Side-chain recognition between a minibinder and a Bacteroidota four-helix bundle protein

The target is a four-helix bundle protein from Bacteroidota, possibly one domain of a longer chain: MDKFKLEERLIDFAANIILFCNDVDKSYAGNHLVGQIVRSSTSPALNYGEAQSAESKKDFVHKMGICLKELRETLNCLKIIEKAKLILNPELVTTLKKEANELISIFVSSLKTAKTNSEIKNR

The starting design is a 69-residue minibinder: SGGDEEDEEELRELRRQVEALYEVVTSTARYMRENPVSDAQLEQLVARAHRLVPQFSLEELREALEMVR

In silico complex, binder last:
């Protein structure tokens, strides 16, 4: 059972992506996609960590938006790696896609709720 | 001084609610991976999630849980 906070799960996710990259085909396309996914998968942990030190709700929401954008990029990179058959064991990709979807759903819901409060105030 | 304390409390509340949402979504996703759920059962899980994290709408929670079903 995972009792870690969301930040720790984002760190674990990034680490799992990095380990997964060892299994990606080392072609030019594979190496290129590894570079992209390492950046996009590590960014959410870093930005969510900075969000814990945010000085305003607006700054917090902005950092959360970056996390969502990068998680969606990570999911798309995983889909591309899978469809291009750059990984021998597709079960690894399936597991990481599920984790990405869980994280994405959390940030989508959190951002909609935070933005709805702002829109009500403006209306 | 009261206004700054209110803003800091609102930010702390938002952080707590994001973490609570994380816990609810993650535990529900684990349950659904181990226990295939019908559409009726999913609605029950959505209602329970809403009781735990009422700041998130039923529609938002339904969308989140459907993503991880």
């Amino acid at each position: 059972m995972d009792k870690f906070k969301l930040e720790e799960r984002l760190i674990d996710f990034a680490a799992n992506i990095i380990l997964f990259c060892n299994d990606v085909d080392k072609s030019y396309a594979g190496n290129h996609l590894v570079g992209q996914i390492v950046r996009s998968s590590t960014s959410p942990a870093l930005n969510y960590g900075e969000a814990q030190s945010a000085e305003s709700k607006k700054d917090f929401v902005h950092k959360m938006g970056i996390c969502l954008k990068e998680l969606r990029e990570t999911l798309n990179c995983l889909k591309i790696i899978e469809k291009a058959k750059l990984i021998l064991n597709p079960e690894l990709v399936t597991t990481l896609k599920k984790e990405a979807n869980e994280l994405i759903s959390i940030f989508v819901s959190s951002l909609k709720t935070a933005k709805t409060n702002s829109e009500i105030k403006n209306r | 001084s009261g206004g700054d304390e209110e803003d800091e409390e609102e930010l702390r509340e938002l952080r707590r609610q994001v973490e609570a949402l994380y816990e609810v979504v993650t535990s529900t996703a684990r349950y659904m991976r181990e226990n295939p759920v019908s559409d009726a059962q999913l609605e029950q899980l959505v209602a329970r999630a809403h009781r735990l994290v009422p700041q998130f709408s039923l529609e938002e929670l339904r969308e989140a849980l459907e993503m991880v079903r």

The site on the target is mostly helical. It offers nonpolar surface at Leu6, Tyr48, Phe60, Met64 and Ile106, small polar side chains at Ser105, Ser109 and Thr113, and charges at Arg9, Lys57, Glu102 and Lys112. The binder meets it with helix 1, helix 3 and the loop residue Phe56. All structures and binding outcomes here are computed, not measured. Each variant is made from, and compared with, the working design, meaning the best so far.

Mutating Ala64 to Phe in binder helix 3 is predicted to weaken binding. The alanine only grazes target Ser105 and Ser109. A ring may be too large for that gap, but the variant cannot be placed reliably on the target, so its contacts are unknown. Alanine stays.

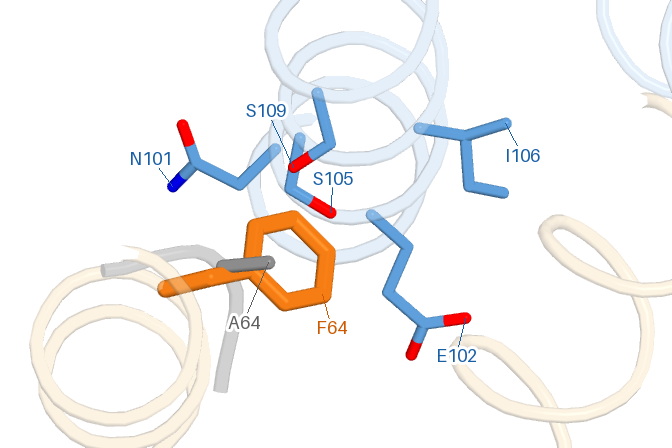
Ala64 to Phe, overlaid on the earlier design's pose near target Ser105 and Ser109, with the old side chain gray, the new one orange and target residues blue. Only one of the repeated predictions is pictured each time, with dashes for its possible hydrogen bonds; only those that persist from model to model count as bonds in the text.

Changing Leu11 to Met in helix 1 leaves computed binding about level. Leucine rests against target Ser56 and Phe60, while methionine lies along Ala54 through Lys57, and binder Ala29 loses touch with target Glu102. This looks like an even trade, and leucine is retained.

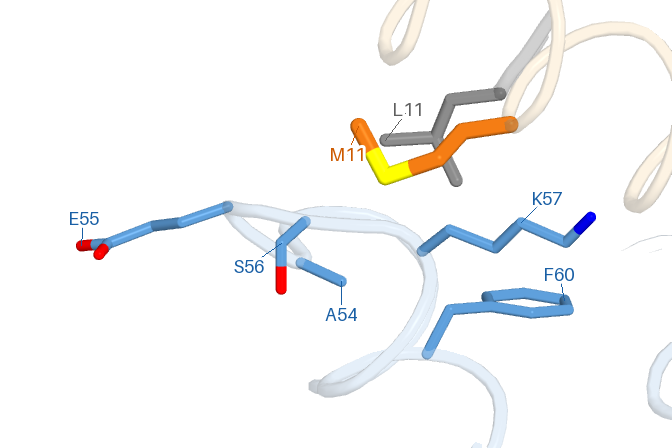
Leu11 to Met, with target Ala54 through Lys57 and Phe60.

With Arg15 changed to Met in helix 1, computed binding goes up sharply. Arginine hydrogen-bonds to the target backbone at Ala51, Gln52 and Ala54 and lies against Gln52 and Phe60. Methionine gives up the hydrogen bonds, keeps both packing partners and adds target Tyr48. A nonpolar chain probably suits these aromatic neighbors better than a charge that is costly to take out of water. Met15 enters the working design.

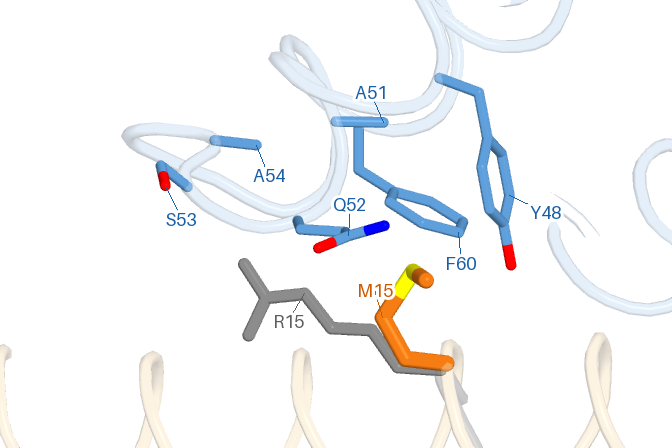
Arg15 to Met, with target Tyr48, Ala51, Gln52, Ala54 and Phe60.

The helix 1 variant Arg30 to Lys ranks about the same. Neither side chain holds a lasting contact with the target, and the positive charge is conserved. A distant salt bridge from binder Glu10 to target Lys121 disappears without evident cost. Arginine remains.

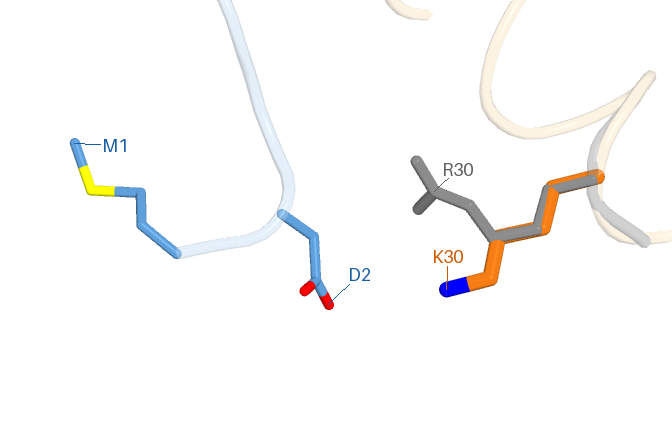
Arg30 to Lys, with target Met1 and Asp2.

Mutating Glu19 to Val in helix 1 is expected to hurt. Glutamate hydrogen-bonds to target Tyr48 and the Leu6 backbone, which a valine side chain cannot do. Valine instead touches target Asp2 and Lys3, and binder Val18 loses target Tyr48. Gains elsewhere, including a hydrogen bond from binder Thr26 to target Arg9, apparently fail to compensate, and glutamate is kept.

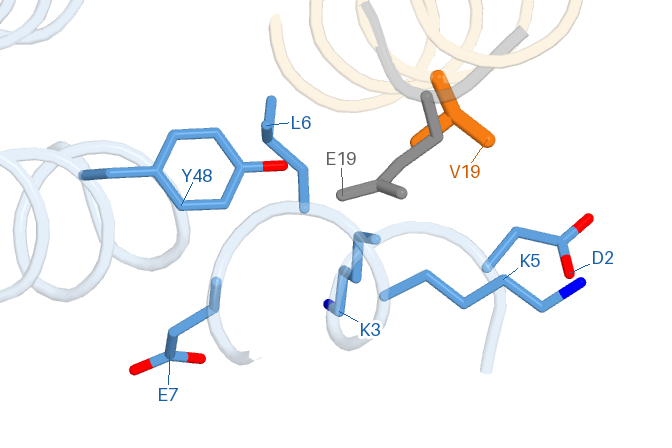
Glu19 to Val, with target Asp2, Lys3, Leu6 and Tyr48.

Changing Leu14 to Phe in helix 1 is predicted to strengthen binding. The ring preserves leucine's contacts with target Lys57, Phe60 and Ala114 and also reaches Ser110. It seems to fill this space more completely, although binder Met15 and Val18 lose target Tyr48, and binder Leu21 loses target Ser109. Phe14 is carried forward.

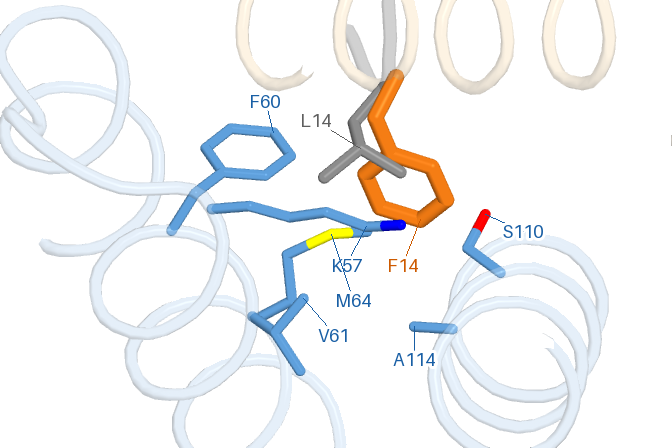
Leu14 to Phe, with target Lys57, Phe60, Ser110 and Ala114.

In helix 3, the variant Glu60 to Val ranks better. A hydrogen bond to target Thr113 gives way to packing against target Ser109. As at position 15, the polar contact may not have repaid the cost of bringing a charge into the interface. Val60 joins Phe14 and Met15 in the working design.

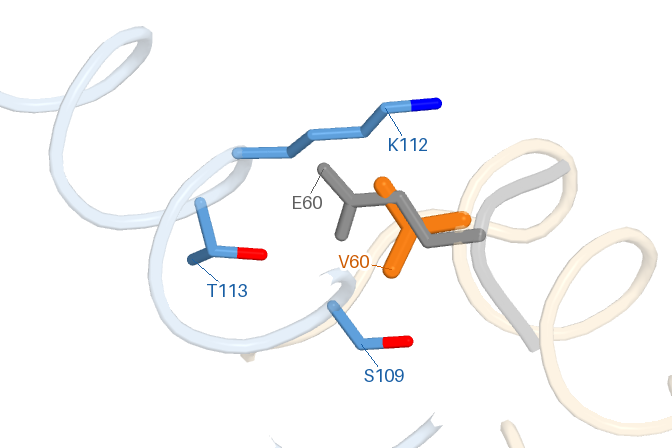
Glu60 to Val, with target Ser109, Lys112 and Thr113.

Computed binding hardly moves when Glu63 is changed to Gln in helix 3. The salt bridge to target Lys112 becomes a hydrogen bond to the same lysine, suggesting that the charge itself adds little. The mutation is not adopted.

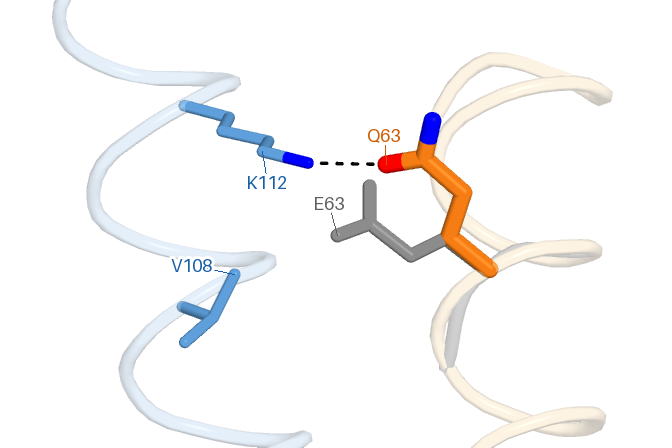
Glu63 to Gln, with target Val108 and Lys112.

The variant Ala64 to Ile ranks far worse. Isoleucine presses against target Ser105 and Ser109, which alanine only brushes, and binder Met67 exchanges its contact with target Ile104 for a backbone hydrogen bond to Asn101. Taken with the phenylalanine result, this suggests that the helices approach too closely here to admit a bulky side chain. Alanine is kept.

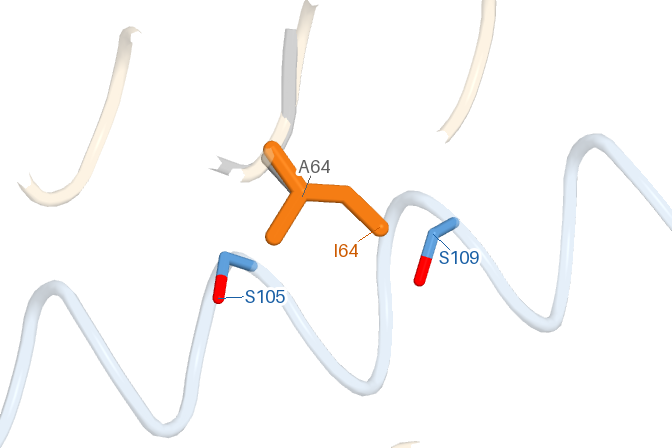
Ala64 to Ile, with target Ser105 and Ser109.

Mutating Tyr22 to Phe in helix 1 is expected to make little difference. Both rings lie against target Lys5, Leu6, Arg9 and Ile106, so the hydroxyl appears dispensable. The working design keeps tyrosine.

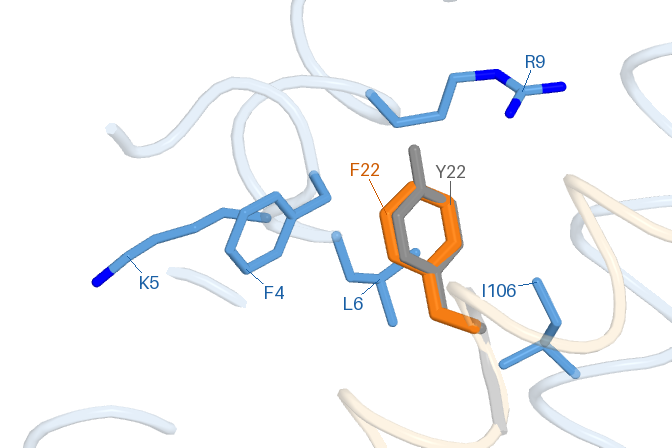
Tyr22 to Phe, with target Lys5, Leu6, Arg9 and Ile106.

Changing Tyr22 to Leu also leaves the ranking about where it was. Leucine reaches the same target residues, implying that an aromatic ring is not required. Elsewhere, binder Leu11 gains target Ala54, and binder Glu19 loses its hydrogen bond to target Tyr48. Tyrosine again stays.

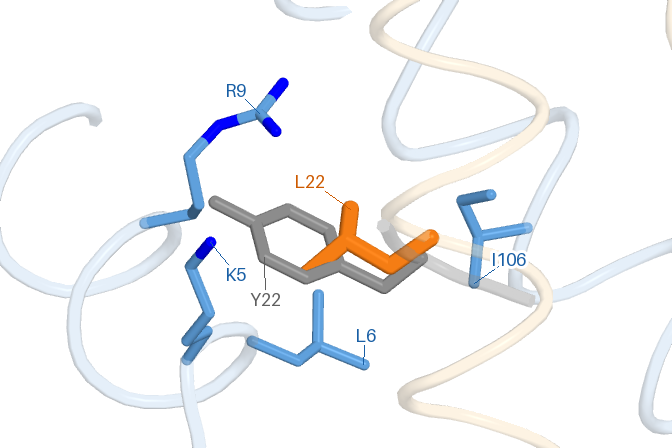
Tyr22 to Leu, with target Lys5, Leu6, Arg9 and Ile106.

With Val18 changed to Trp in helix 1, computed binding goes down steeply. Valine touches only target Met64, whereas tryptophan also meets Leu6, Tyr48, Ile106, Phe107 and Ser110 and hydrogen-bonds to Tyr48. However, binder Glu19 loses both its hydrogen bonds, and binder Phe14 loses target Ser110. The large indole probably makes its contacts by displacing more valuable ones. Valine is retained.

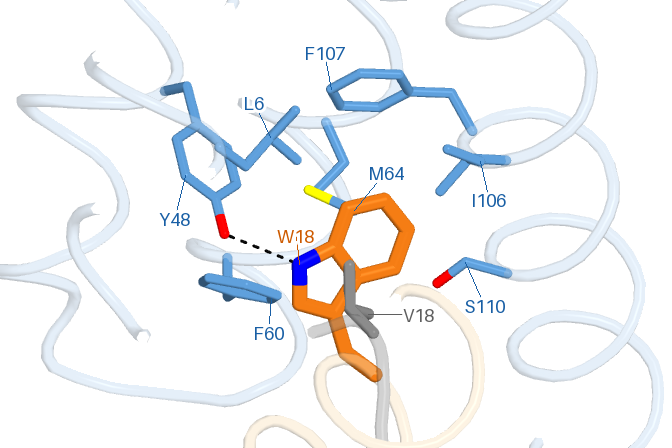
Val18 to Trp, with target Leu6, Tyr48, Met64, Ile106, Phe107 and Ser110.

The helix 1 mutation Leu21 to Ile is predicted to leave binding essentially unchanged. Leucine sits against target Ile106, while its isomer only skims Ile106, Ser109 and Ser110. New contacts from binder Val18 to target Tyr48, and from binder Phe56 to those serines, may offset the looser fit. Leucine remains.

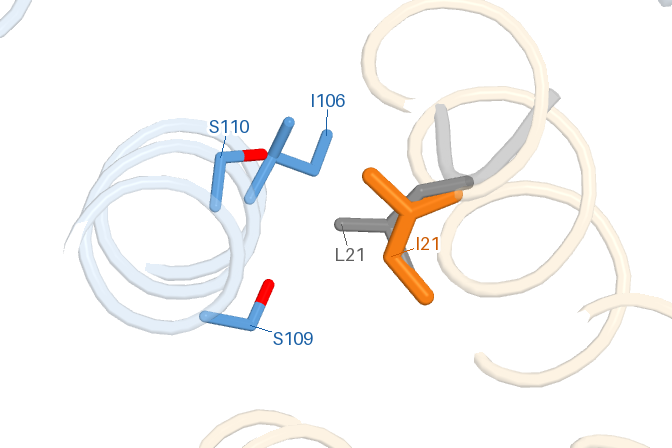
Leu21 to Ile, with target Ile106, Ser109 and Ser110.

In the binder loop, changing Phe56 to Leu is expected to hurt. The ring rests on target Thr113, which leucine scarcely reaches. Helix 1 gains some contacts, but its Glu19 loses both hydrogen bonds and its Leu21 parts from target Ile106. Phenylalanine may therefore help seat that helix, and it is kept.

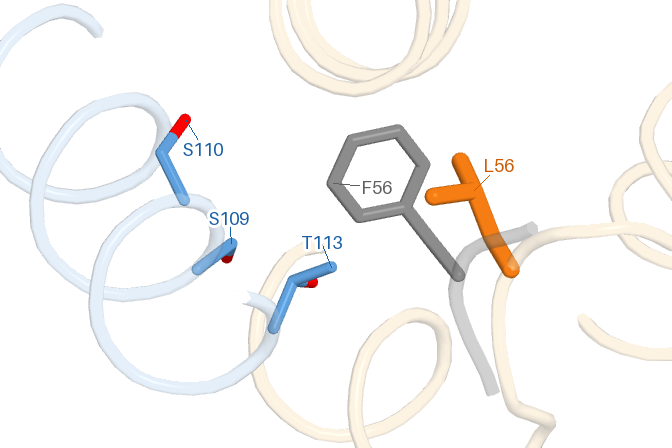
Phe56 to Leu, with target Ser109, Ser110 and Thr113.

Mutating Glu10 to Leu in helix 1 is predicted to weaken binding. Glutamate forms salt bridges with target Lys57 and Lys121, whereas leucine finds no stable partner. Nearby packing also changes, with binder Phe14 losing target Lys57 and gaining Thr113, but the lost charge pairing is the simplest explanation. Glutamate stays.

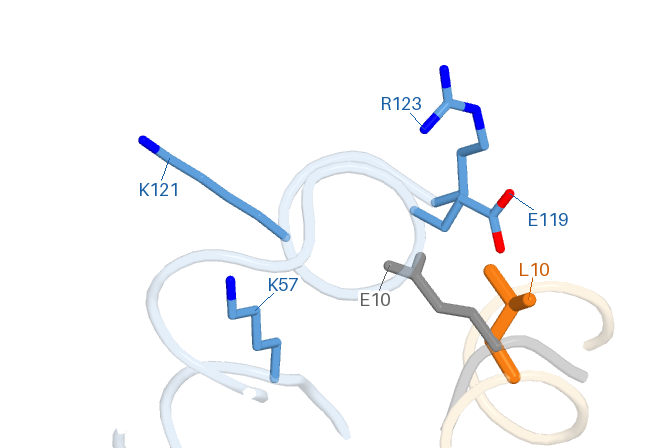
Glu10 to Leu, with target Lys57 and Lys121.

The variant Thr26 to Asp, in helix 1, ranks level with the working design and is set aside. Threonine lightly touches target Arg9 and Glu102. Aspartate forms a salt bridge with the arginine but also lies against the negative glutamate, so attraction and repulsion plausibly cancel.

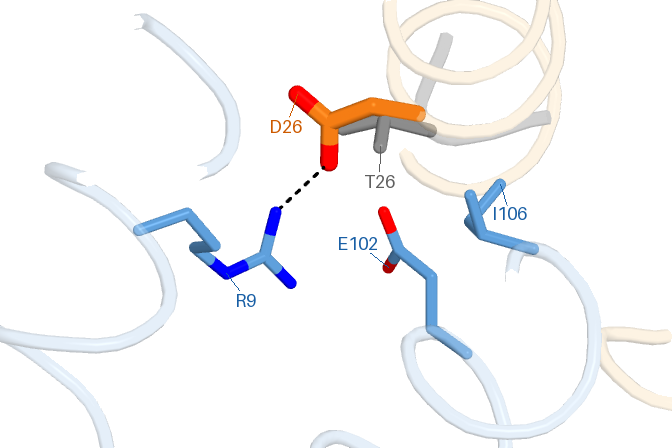
Thr26 to Asp, with target Arg9 and Glu102.

When Phe14 is changed to Val, computed binding goes down. Valine holds target Lys57 and Phe60 but no longer reaches Ser110 or Ala114, although binder Val18 and Leu21 gain contacts. Phenylalanine thus outranks both smaller residues tried here, consistent with a space that rewards reach, and it remains in place.

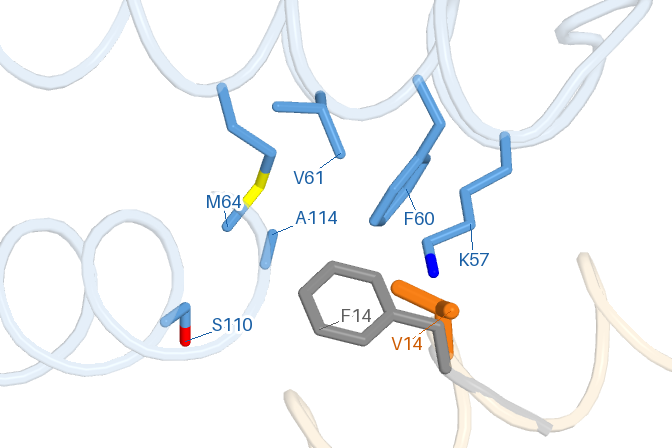
Phe14 to Val, with target Lys57, Phe60, Ser110 and Ala114.

Changing Glu63 to Leu is expected neither to help nor to hurt. The salt bridge to target Lys112 is replaced by a glancing contact with target Val108. Like the glutamine variant, this suggests that the ion pair contributes little. Glutamate is retained.

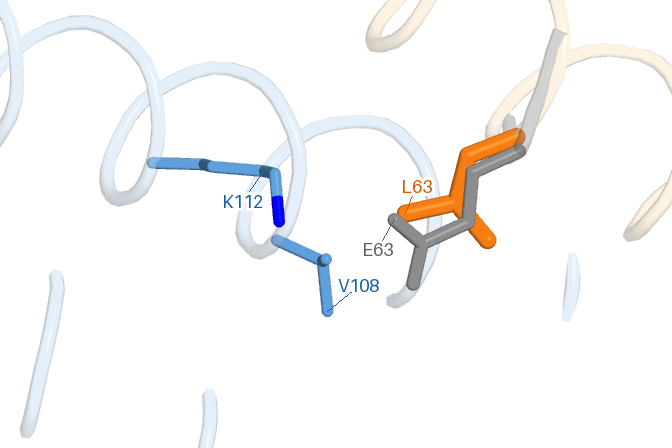
Glu63 to Leu, with target Val108 and Lys112.

The variant Glu19 to Lys ranks worse. Lysine makes no persistent target contact, forfeiting the hydrogen bonds to target Tyr48 and the Leu6 backbone, while binder Leu21 gains target Ser109. Neither a lysine nor a valine side chain can accept hydrogen bonds, which may explain why both fall short. Glutamate is kept.

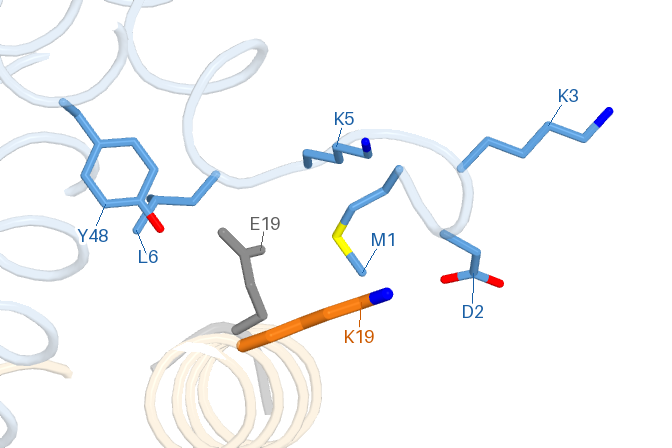
Glu19 to Lys, with target Lys3, Lys5, Leu6 and Tyr48.

The best design of the series combines Leu14 to Phe, Arg15 to Met and Glu60 to Val. It ranks far better than the starting design, and its interface is predicted with confidence. Its sequence is: SGGDEEDEEELREFMRQVEALYEVVTSTARYMRENPVSDAQLEQLVARAHRLVPQFSLEVLREALEMVR

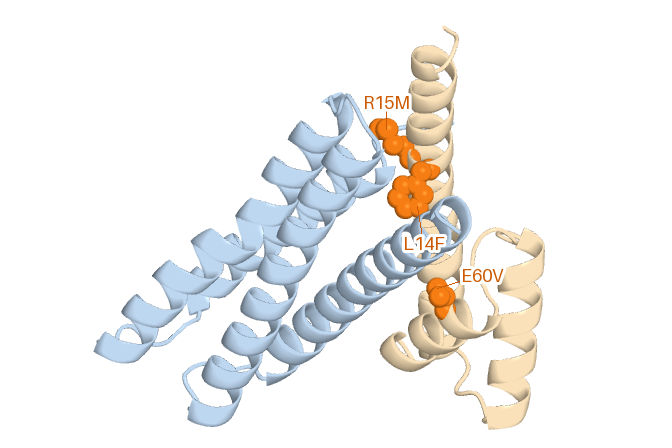
The final complex, with the target pale blue, the binder pale orange, and binder Phe14, Met15 and Val60 as orange spheres.

Against this target, the predictions favor a nonpolar binder face with side chains sized to their spaces. Position 15 prefers methionine to arginine beside target Gln52 and Phe60, the largest predicted gain. Position 14 prefers a ring that spans from target Phe60 to Ser110 and Ala114. Valine at 60 and phenylalanine at 56 suit target Ser109 and Thr113. The predictions also favor two binder carboxylates: Glu10, paired with target Lys57 and Lys121, and Glu19, hydrogen-bonded to target Tyr48 and the Leu6 backbone.

Binder positions 11, 21, 22, 26, 30 and 63 tolerate the substitutions tried. The changes to avoid, by these predictions, are removing the carboxylate at 10 or 19, shrinking the ring at 14 or 56, and putting bulk in place of Val18 or Ala64, where a larger side chain can touch more of the target and still lower computed binding sharply.